# Mutating a minibinder against an actinomycete methyltransferase

The site on this class I SAM-dependent methyltransferase from Actinomycetes posed a problem of mixed chemistry. Its strands and loops set charged glutamates and arginines beside proline, aliphatic and aromatic residues. A binder had to cover the nonpolar patches without stranding the polar groups between them.

Target sequence: MSVTDQASREPQASSESKDSKEYVFDPTWDQETERLRANEAIWDPGTIERLERLGVAPGWHALEVGAGSGSIAGWLGERVGPTGRVLAADLETGRLEALRAPHVEVARIDIRTEELPAESFDLVHSRMVVQHLEDRPAAVANMVRALKPGGWLFLEDTDSLPLFRSATSEDFLQDVRAAGYGLMRRSGHEPRGGHFDLEAMLATELEEVSAEGRAVMVRGGSFQARHYQLWLEFMKPRIVAEGEVSAERVDEALAEMGDPAHHWLTQVLISSFGRKPR

Starting binder, 71 residues: MDKNLETLKKKMDPKDFKELMEVMEEYQEKKNNGTLTEEDEAEFYKFMEKMAKKYPKQRLILKYIKFSLMR

Here is the predicted structure of the unmutated complex.
């Protein structure tokens, strides 16, 4: 998934390009942190609601795959408490170090290739990671092996179809949506990605397999809107080079995303659940 | 038998696996009877980290066992 380049292709910046002090203040690092935090602000309330419905409780052991900037791993740490355990896993762990506690561990893990502890977790959760993997069935199988008997796999990935739908106009931001997702699609992104989590789970031993979708309304100029502005800013050079949308139009779209007069619908986040047999 | 321990039994030198089991059992016994000291905690941590370095393919299993037992 090359269009989501910050999360999937370069989990860590090259250590040889600059001294560590100067790299820490790199605006690109801070912008990626902001993008991740804005994404958390959009989706965390619904993810937490679903974790509560699954019954996440004191004493549980949880694995958060692709923990990002760590909001869900942090919530899990509070919910499972000191008698539980949380392992927060990502290819880039620098944003997660503040989460470390006696019962919360941070680890660099490549879910594509590394052996996870078998039958160890009451919950394995991942949000907006699996949709970027070339071999989703292998990753899902790896996560299922890590579940205790009776444990839950909870995956959340997107369907981008309704993104930017708005009362502002029927075609609101649809040109930049088409350009951005066109690039992502040509680089291997599946815009229906969340639907395939359900199919992958149905192909395993998991029981009680189900799925549901949600979308959130975003107001222009909000912190949540920063997620989309930063996505479009990161995509701008490639969008303009492809010639589908001018640099001027991209700048207009960024301003529209910053205008509190506008509201738009997010992608649908598809939450898929499956329980490992006892 | 615990699937993780089955994996370690297959993959580790039998002598190292026997030592691992002895160290884990001793740690758990002291924890259960309230005799665990700070030195015991440090020695267990150090032993488990040593094993994770010696067995890099099983490092996540070994680190998880350590993490799971230490409270």
């Amino acid at each position: 998934m090359s269009v989501t380049d910050q999360a999937s292709r370069e989990p860590q910046a090259s250590s040889e390009s600059k001294d560590s002090k100067e790299y820490v203040f790199d605006p690109t690092w801070d912008q990626e942190t902001e993008r991740l935090r804005a994404n958390e602000a959009i989706w965390d309330p619904g993810t937490i609601e679903r974790l509560e419905r699954l019954g996440v409780a004191p004493g549980w052991h949880a694995l958060e795959v692709g923990a990002g900037s760590g909001s869900i791993a942090g919530w899990l740490g509070e919910r499972v408490g000191p008698t539980g355990r949380v392992l927060a896993a990502d290819l880039e762990t620098g944003r997660l170090e503040a989460l470390r506690a006696p019962h919360v561990e941070v680890a660099r893990i490549d879910i594509r290739t590394e052996e996870l502890p078998a039958e160890s977790f009451d919950l394995v959760h991942s949000r907006m990671v699996v949709q970027h993997l070339e071999d989703r069935p292998a990753a899902v199988a790896n996560m299922v092996r890590a579940l205790k008997p009776g444990g839950w796999l909870f995956l959340e990935d997107t369907d981008s179809l309704p993104l930017f739908r708005s009362a502002t106009s029927e075609d609101f931001l649809q040109d930049v949506r088409a350009a951005g997702y066109g690039l992502m699609r040509r680089s291997g992104h599946e815009p229906r990605g969340g639907h395939f989590d359900l199919e992958a789970m149905l192909a395993t031993e998991l029981e009680e397999v189900s799925a549901e979708g949600r979308a959130v309304m975003v107001r222009g100029g909000s912190f949540q809107a920063r997620h989309y502005q930063l996505w479009l800013e990161f995509m701008k050079p490639r969008i303009v080079a492809e010639g589908e949308v001018s640099a001027e139009r991209v700048d207009e779209a960024l301003a529209e995303m910053g205008d509190p007069a506008h509201h738009w619908l997010t992608q649908v986040l598809i939450s898929s659940f499956g329980r490992k047999p006892r | 038998m615990d699937k993780n321990l089955e994996t370690l039994k297959k993959k580790m030198d039998p002598k190292d696996f026997k030592e691992l089991m002895e160290v884990m059992e001793e740690y758990q016994e002291k924890k259960n009877n309230g005799t665990l000291t700070e030195e015991d905690e440090a020695e267990f941590y150090k032993f488990m980290e040593k094993m994770a370095k010696k067995y890099p393919k099983q490092r996540l299993i070994l680190k998880y066992i350590k993490f799971s037992l230490m409270r």

All structures and outcomes here were computed, so every statement about binding is a prediction and not a measurement.

The starting binder lay against the site mainly through helix 4, with a smaller contact from helix 1. Each mutant was made from, and compared with, the best design so far, called the incumbent.

## Leu60Ile and Ser68Ile

Both mutations fell in binder helix 4, where Leu60 packed on target Ile109 and Ser68 only grazed target His61 and Arg85. When they were applied, predicted binding went up, and this mutant became the incumbent.

Ile60 kept target Ile109 and added Glu114 and Pro117, while Ile68 packed on target Arg85. Binder Tyr64 and Phe67 lost backbone-mediated hydrogen bonds to target Ser120 and Arg85, respectively. Broader nonpolar contact probably outweighed those losses, though neither mutation could be credited alone.

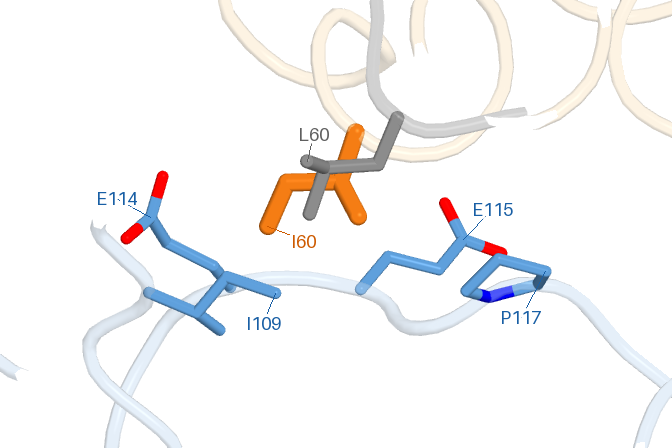
Leu60Ile beside target Ile109, Glu114, Glu115 and Pro117, with the old side chain gray, the new one orange and target residues blue. Each close-up shows one of several predicted models, with close polar atoms joined by dashes; the text follows the consensus of the predictions, so the two can differ.

## Asn4Glu and Ile68Leu

Binder Asn4, in helix 1, packed on target Pro117 and hydrogen-bonded to Ser120 and the Ala118 backbone. Binder Ile68 rested on target Arg85. Predicted affinity following these mutations turned out far lower, and the incumbent stayed.

Glu4 retained only the bond to target Ser120, and Leu68 still packed on Arg85. Binder Tyr64 traded packing on target Ser120 for Leu87, and binder Phe67 left Val86. A carboxylate cannot donate a hydrogen bond as an amide can, which may explain the lost backbone bond, but Leu68 could also have contributed to the decline.

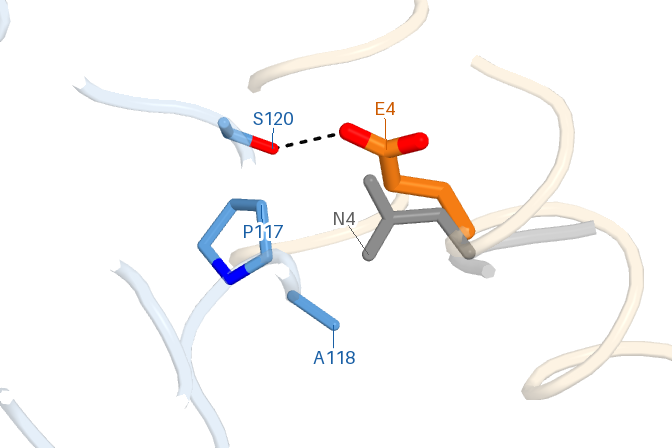
Asn4Glu beside target Pro117, Ala118 and Ser120.

## Lys3Arg and Ile60Gln

Binder Lys3, in helix 1, packed on target Glu119, and binder Ile60 covered target Ile109, Glu114 and Pro117. Following both mutations, the complex showed greatly impaired binding in the prediction, and they were dropped.

Arg3 formed a salt bridge with target Glu119 and also touched Ala118. Gln60 kept target Ile109 and hydrogen-bonded to Glu114 and the Arg108 backbone, but left Pro117. Binder Phe67 lost target Val86. The new polar contacts may not have repaid the cost of shedding water and giving up packing.

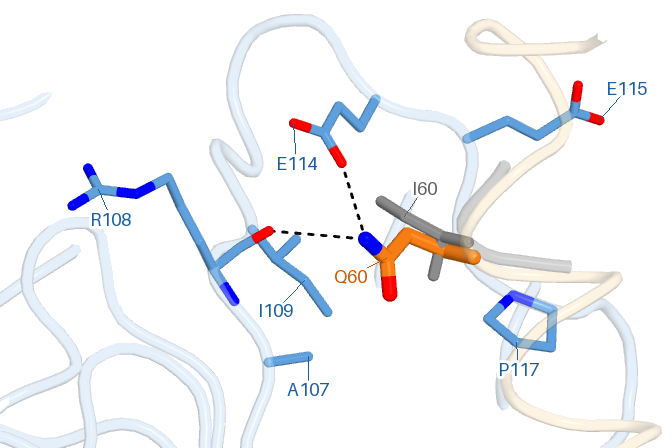
Ile60Gln with target Arg108, Ile109, Glu114 and Pro117.

## Phe67Met

Binder Phe67, late in helix 4, lay across the target strand residues Arg85, Val86, Val104 and Glu105 and the loop residue His103. Its change to methionine was flagged as a predicted affinity loss and was not kept.

Met67 reached only target Arg85 and Glu105, although binder Tyr64 regained its bond to the target Ser120 backbone. A narrow, flexible chain apparently could not cover this patch as a broad ring did.

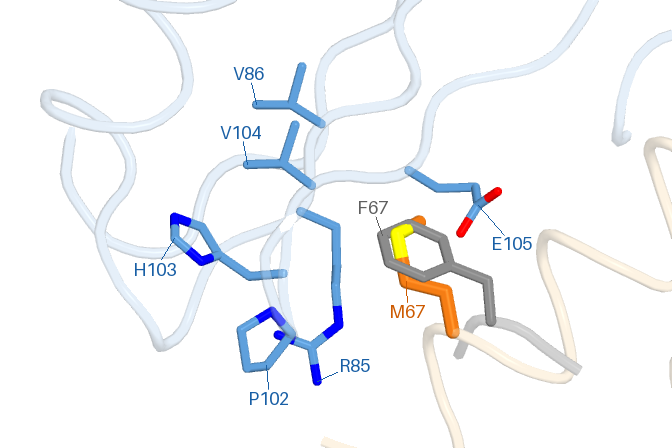
Phe67Met against target Arg85, Val86, His103, Val104 and Glu105.

## Gln58Glu

Binder Gln58, in the loop before helix 4, barely reached target Glu115. With glutamate in its place, predicted binding stayed about flat, so the incumbent remained.

Glu58 had no lasting target contact. Binder Ile61 lost its packing on target Glu115, while binder Tyr64 recovered the Ser120 backbone bond. Glutamine had probably contributed little, and the new acid could presumably avoid the target's like charge by facing solvent.

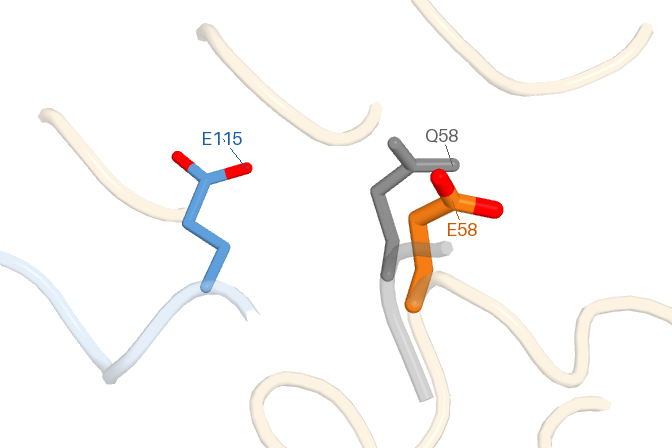
Gln58Glu near target Glu115.

## Lys3Arg, Ile61Phe and Ile68Leu

Binder Lys3, Ile61 and Ile68 packed on target Glu119, Glu115 and Arg85, respectively. Affinity following the three mutations was predicted to be much lower, and none was carried forward.

Arg3 again paired with target Glu119, and Phe61 spread over target Glu115, Leu116 and Pro117. Leu68 left target Arg85 and merely brushed His61, while binder Ile60 exchanged target Glu114 for Leu87. The bulky ring may have shifted the helix. However, Lys3Arg and Ile68Leu had each appeared in an earlier poor mutant, so the cause remained unresolved.

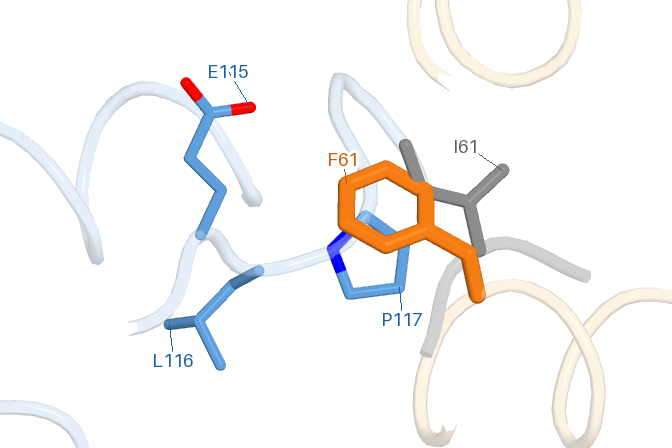
Ile61Phe beside target Glu115, Leu116 and Pro117.

## Ile60Met

This mutation changed only binder Ile60, which packed on target Ile109, Glu114 and Pro117. Following it, the modelled complex showed impaired binding, and isoleucine stayed.

Met60 touched target Ala107 and Ile109 but neither Glu114 nor Pro117. Nonpolar character alone was evidently not enough. The longer chain may have fitted less well, and it had more freedom to lose on binding.

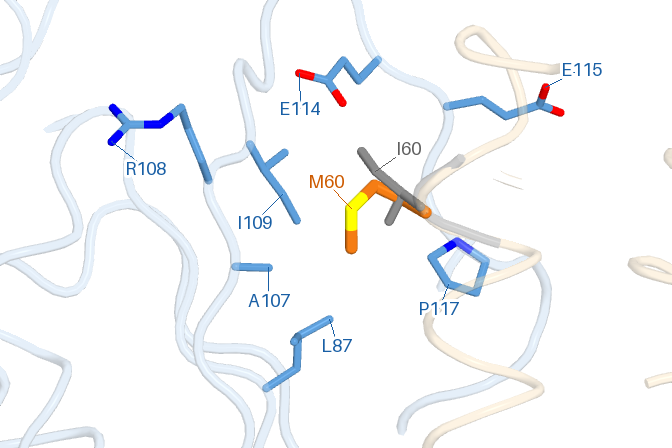
Ile60Met among target Ala107, Ile109, Glu114 and Pro117.

## Ile60Ala

Here the branched binder side chain on target Ile109, Glu114 and Pro117 was cut back to a methyl group. The prediction flagged essentially no change in affinity, and the incumbent kept Ile60.

Ala60 packed on target Ile109 and Leu116, and its backbone hydrogen-bonded to Glu114. Binder Lys57 gained a backbone-to-backbone bond with target Glu115, and binder Arg59 packed on Glu114. The small residue probably let the main chain approach the target loop and make up for the lost bulk. Read with methionine, this suggested that compactness mattered more than size of the nonpolar surface.

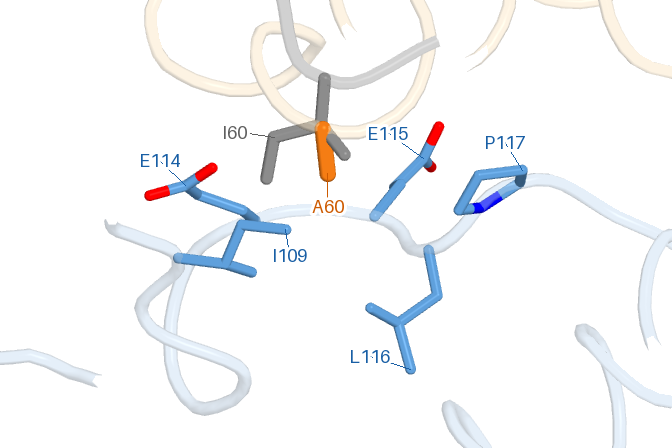
Ile60Ala with target Ile109, Glu114, Glu115, Leu116 and Pro117.

## Gln58His

The binder's loop residue Gln58 still made only glancing contact with target Glu115. When histidine replaced it, predicted binding went up, and the mutant became the incumbent.

His58 hydrogen-bonded to target Glu115, the likely source of the gain. Glutamine can also donate such a bond, but the stiffer imidazole may have held its donor in a better position. The charged glutamate tried earlier had no side-chain donor to offer.

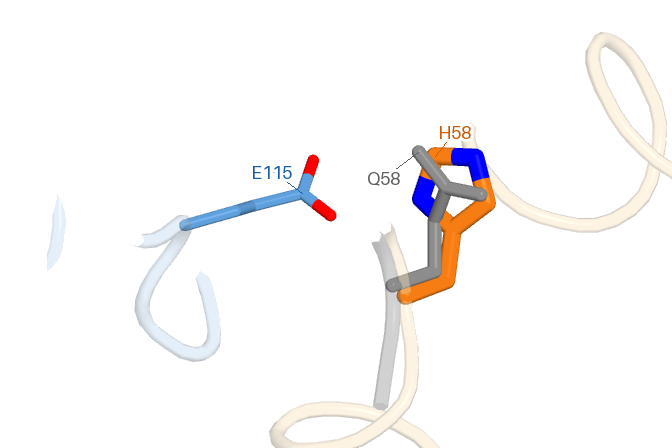
Gln58His beside target Glu115.

## Thr7Ile, Lys66Arg and Arg71Asn

In the incumbent, binder Thr7 in helix 1 grazed target Glu115, and Lys66 in helix 4 had no persistent contact. The terminal Arg71 only brushed target Arg85 and Pro102. Computed affinity following these mutations turned out higher, and all three were carried forward.

Ile7 lightly touched target Glu115 and Ala118, and Arg66 barely met Glu105. Asn71 packed on target Pro102, hydrogen-bonded to its backbone, and bonded to Arg85 through its own backbone. Binder Asn4 also gained packing on target Ala118. A short neutral amide plausibly suited the surroundings of target Arg85 better than another positive charge, but no mutant isolated that effect.

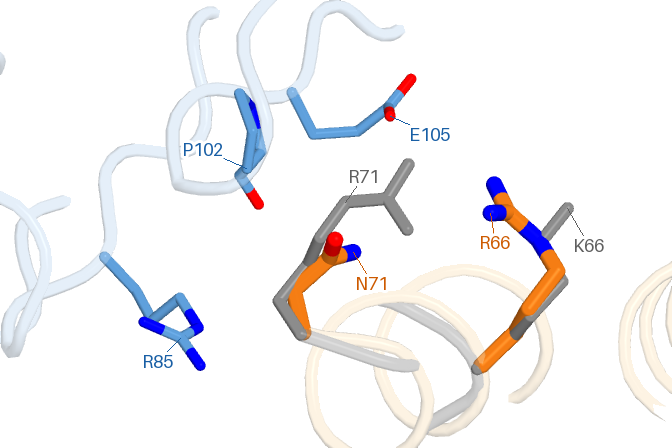
Arg71Asn and Lys66Arg with target Arg85, Pro102 and Glu105.

## Tyr64Asn, Arg66Tyr and Phe67Thr

Binder Tyr64, in helix 4, hydrogen-bonded to target His61 and packed on Pro117, Ser120 and Phe121. Binder Arg66 skimmed target Glu105, and Phe67 covered the patch around target Arg85 and Val104. Following the three mutations, the complex was predicted to bind far more poorly, and the incumbent stood.

The mutant could not be placed reliably on the target, so no new contacts could be assigned. Replacing both interface rings with small polar groups probably removed much of the packing that located the helix, although Tyr66 may have played a part.

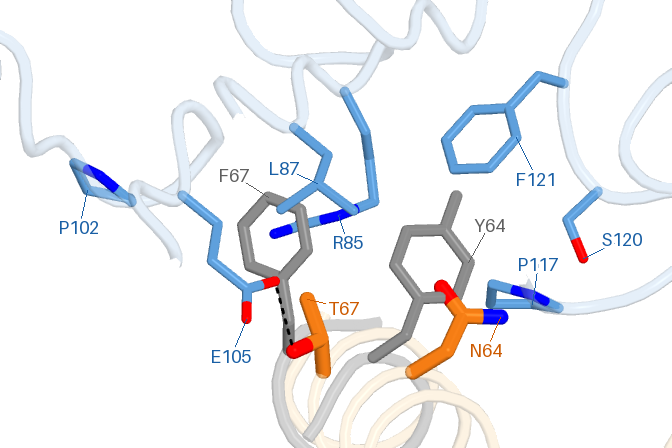
Phe67Thr and Tyr64Asn with target Arg85, Glu105, Pro117, Ser120 and Phe121.

## Tyr64Val

Binder Tyr64 alone was changed, at its place between target His61, Pro117, Ser120 and Phe121. The mutation was flagged as a large predicted affinity loss and was discarded.

Val64 touched only target Pro117, and its neighbours rearranged. Binder His58 lost its bond to target Glu115, binder Ile61 moved from Glu115 to Pro117, and binder Ile68 moved from Arg85 to His61. Valine lacks both the ring and the hydroxyl, and the spreading changes suggested that tyrosine also held the surrounding interface in place.

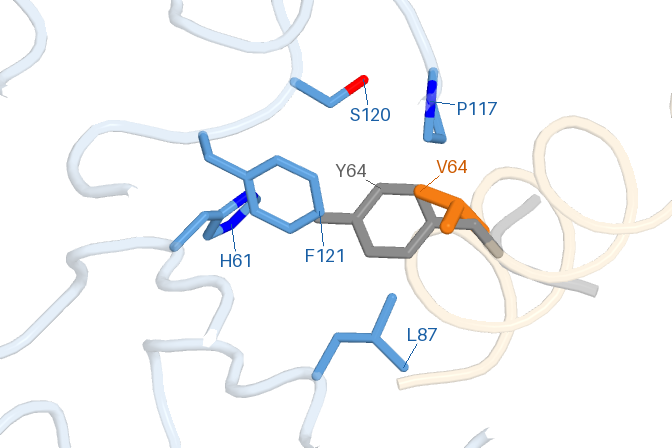
Tyr64Val among target His61, Pro117, Ser120 and Phe121.

## Phe67Leu

Binder Phe67 still spanned target Arg85, Val86, His103, Val104 and Glu105. When leucine was substituted, expected binding went down, and phenylalanine was retained.

Leu67 kept target Arg85, His103 and Glu105 and made a backbone hydrogen bond to Arg85, but missed both valines. Elsewhere, binder Lys3 gained a salt bridge to target Glu119, while binder Arg66 came near the like-charged target Arg100. Methionine had missed the same valines, so the ring's reach was the likeliest explanation for both results.

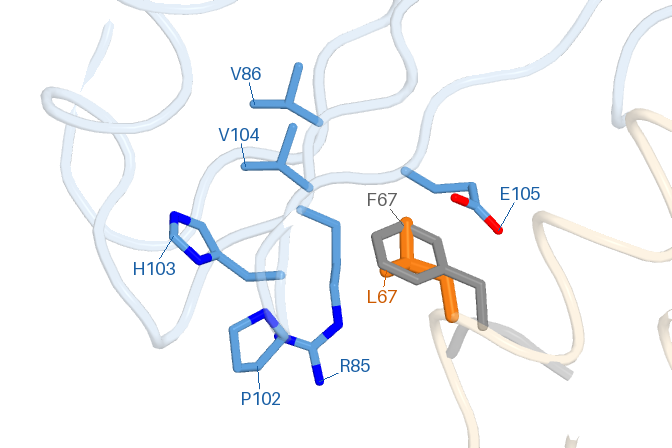
Phe67Leu against target Arg85, Val86, His103, Val104 and Glu105.

## Ile60Arg and Phe67Trp

Binder Ile60 sat on target Ile109, Glu114 and Pro117, and binder Phe67 on the strand patch around target Val86 and Val104. Predicted affinity following the pair turned out lower, leaving the incumbent unchanged.

Trp67 kept the phenylalanine's contacts, added target Leu87 and hydrogen-bonded to the Pro102 backbone. Arg60 kept target Ile109 and formed a salt bridge with Glu114, but left Pro117. It also bonded to the target Arg108 backbone, which binder Arg59 released. Arg60 may thus have largely duplicated its neighbour's role at the cost of packing, and tryptophan's own effect stayed unknown.

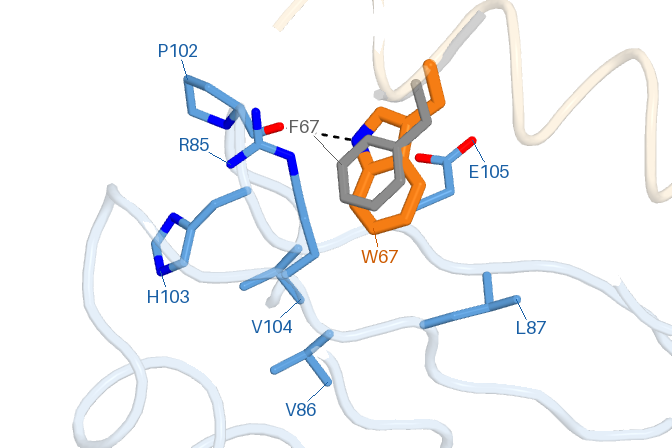
Phe67Trp against target Arg85, Val86, Leu87, Pro102, His103, Val104 and Glu105.

## The resulting design and what the target wants

The best design carried Thr7Ile, Gln58His, Leu60Ile, Lys66Arg, Ser68Ile and Arg71Asn. It was predicted to bind far better than the start, with a confidently modelled interface.

Final binder: MDKNLEILKKKMDPKDFKELMEVMEEYQEKKNNGTLTEEDEAEFYKFMEKMAKKYPKHRIILKYIRFILMN

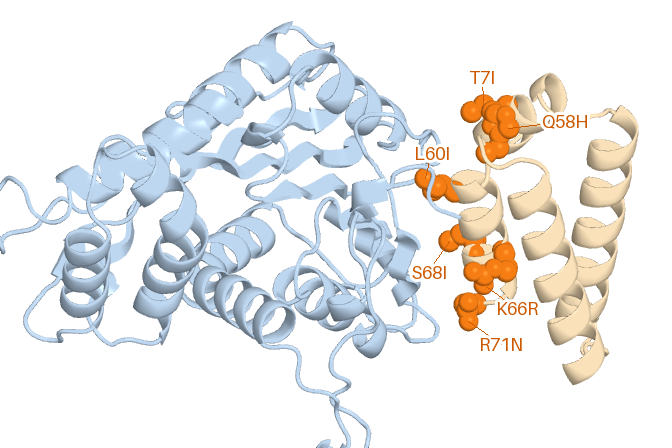
The final complex, with the target pale blue, the binder pale orange and side chains that differ from the start as orange spheres.

The predictions favored two aromatic anchors on binder helix 4: tyrosine at 64, reaching target His61, Pro117, Ser120 and Phe121, and phenylalanine at 67, covering the strands at target Arg85 and Val104. Position 60 suited a compact nonpolar residue against target Ile109, either isoleucine or alanine. The best design also had isoleucines at 61 and 68, packing on target Glu115 and Arg85, though neither was tested alone.

Around this core, the predictions favored well-placed hydrogen-bond donors, most clearly histidine at binder position 58 for target Glu115. Binder Asn4 at target Ala118 and Ser120, and Asn71 at target Pro102, had support only from combined mutants. Binder Arg59, paired with target Glu114, was never varied.

The changes to avoid were smaller, nonaromatic residues at binder positions 64 and 67 and long, flexible chains at 60. Arg3 and Leu68 deserved caution, since they appeared only in combinations with poor predicted binding. No mutant that introduced a salt bridge was predicted to bind better, so charge pairing looked like a poor trade for close packing on this surface.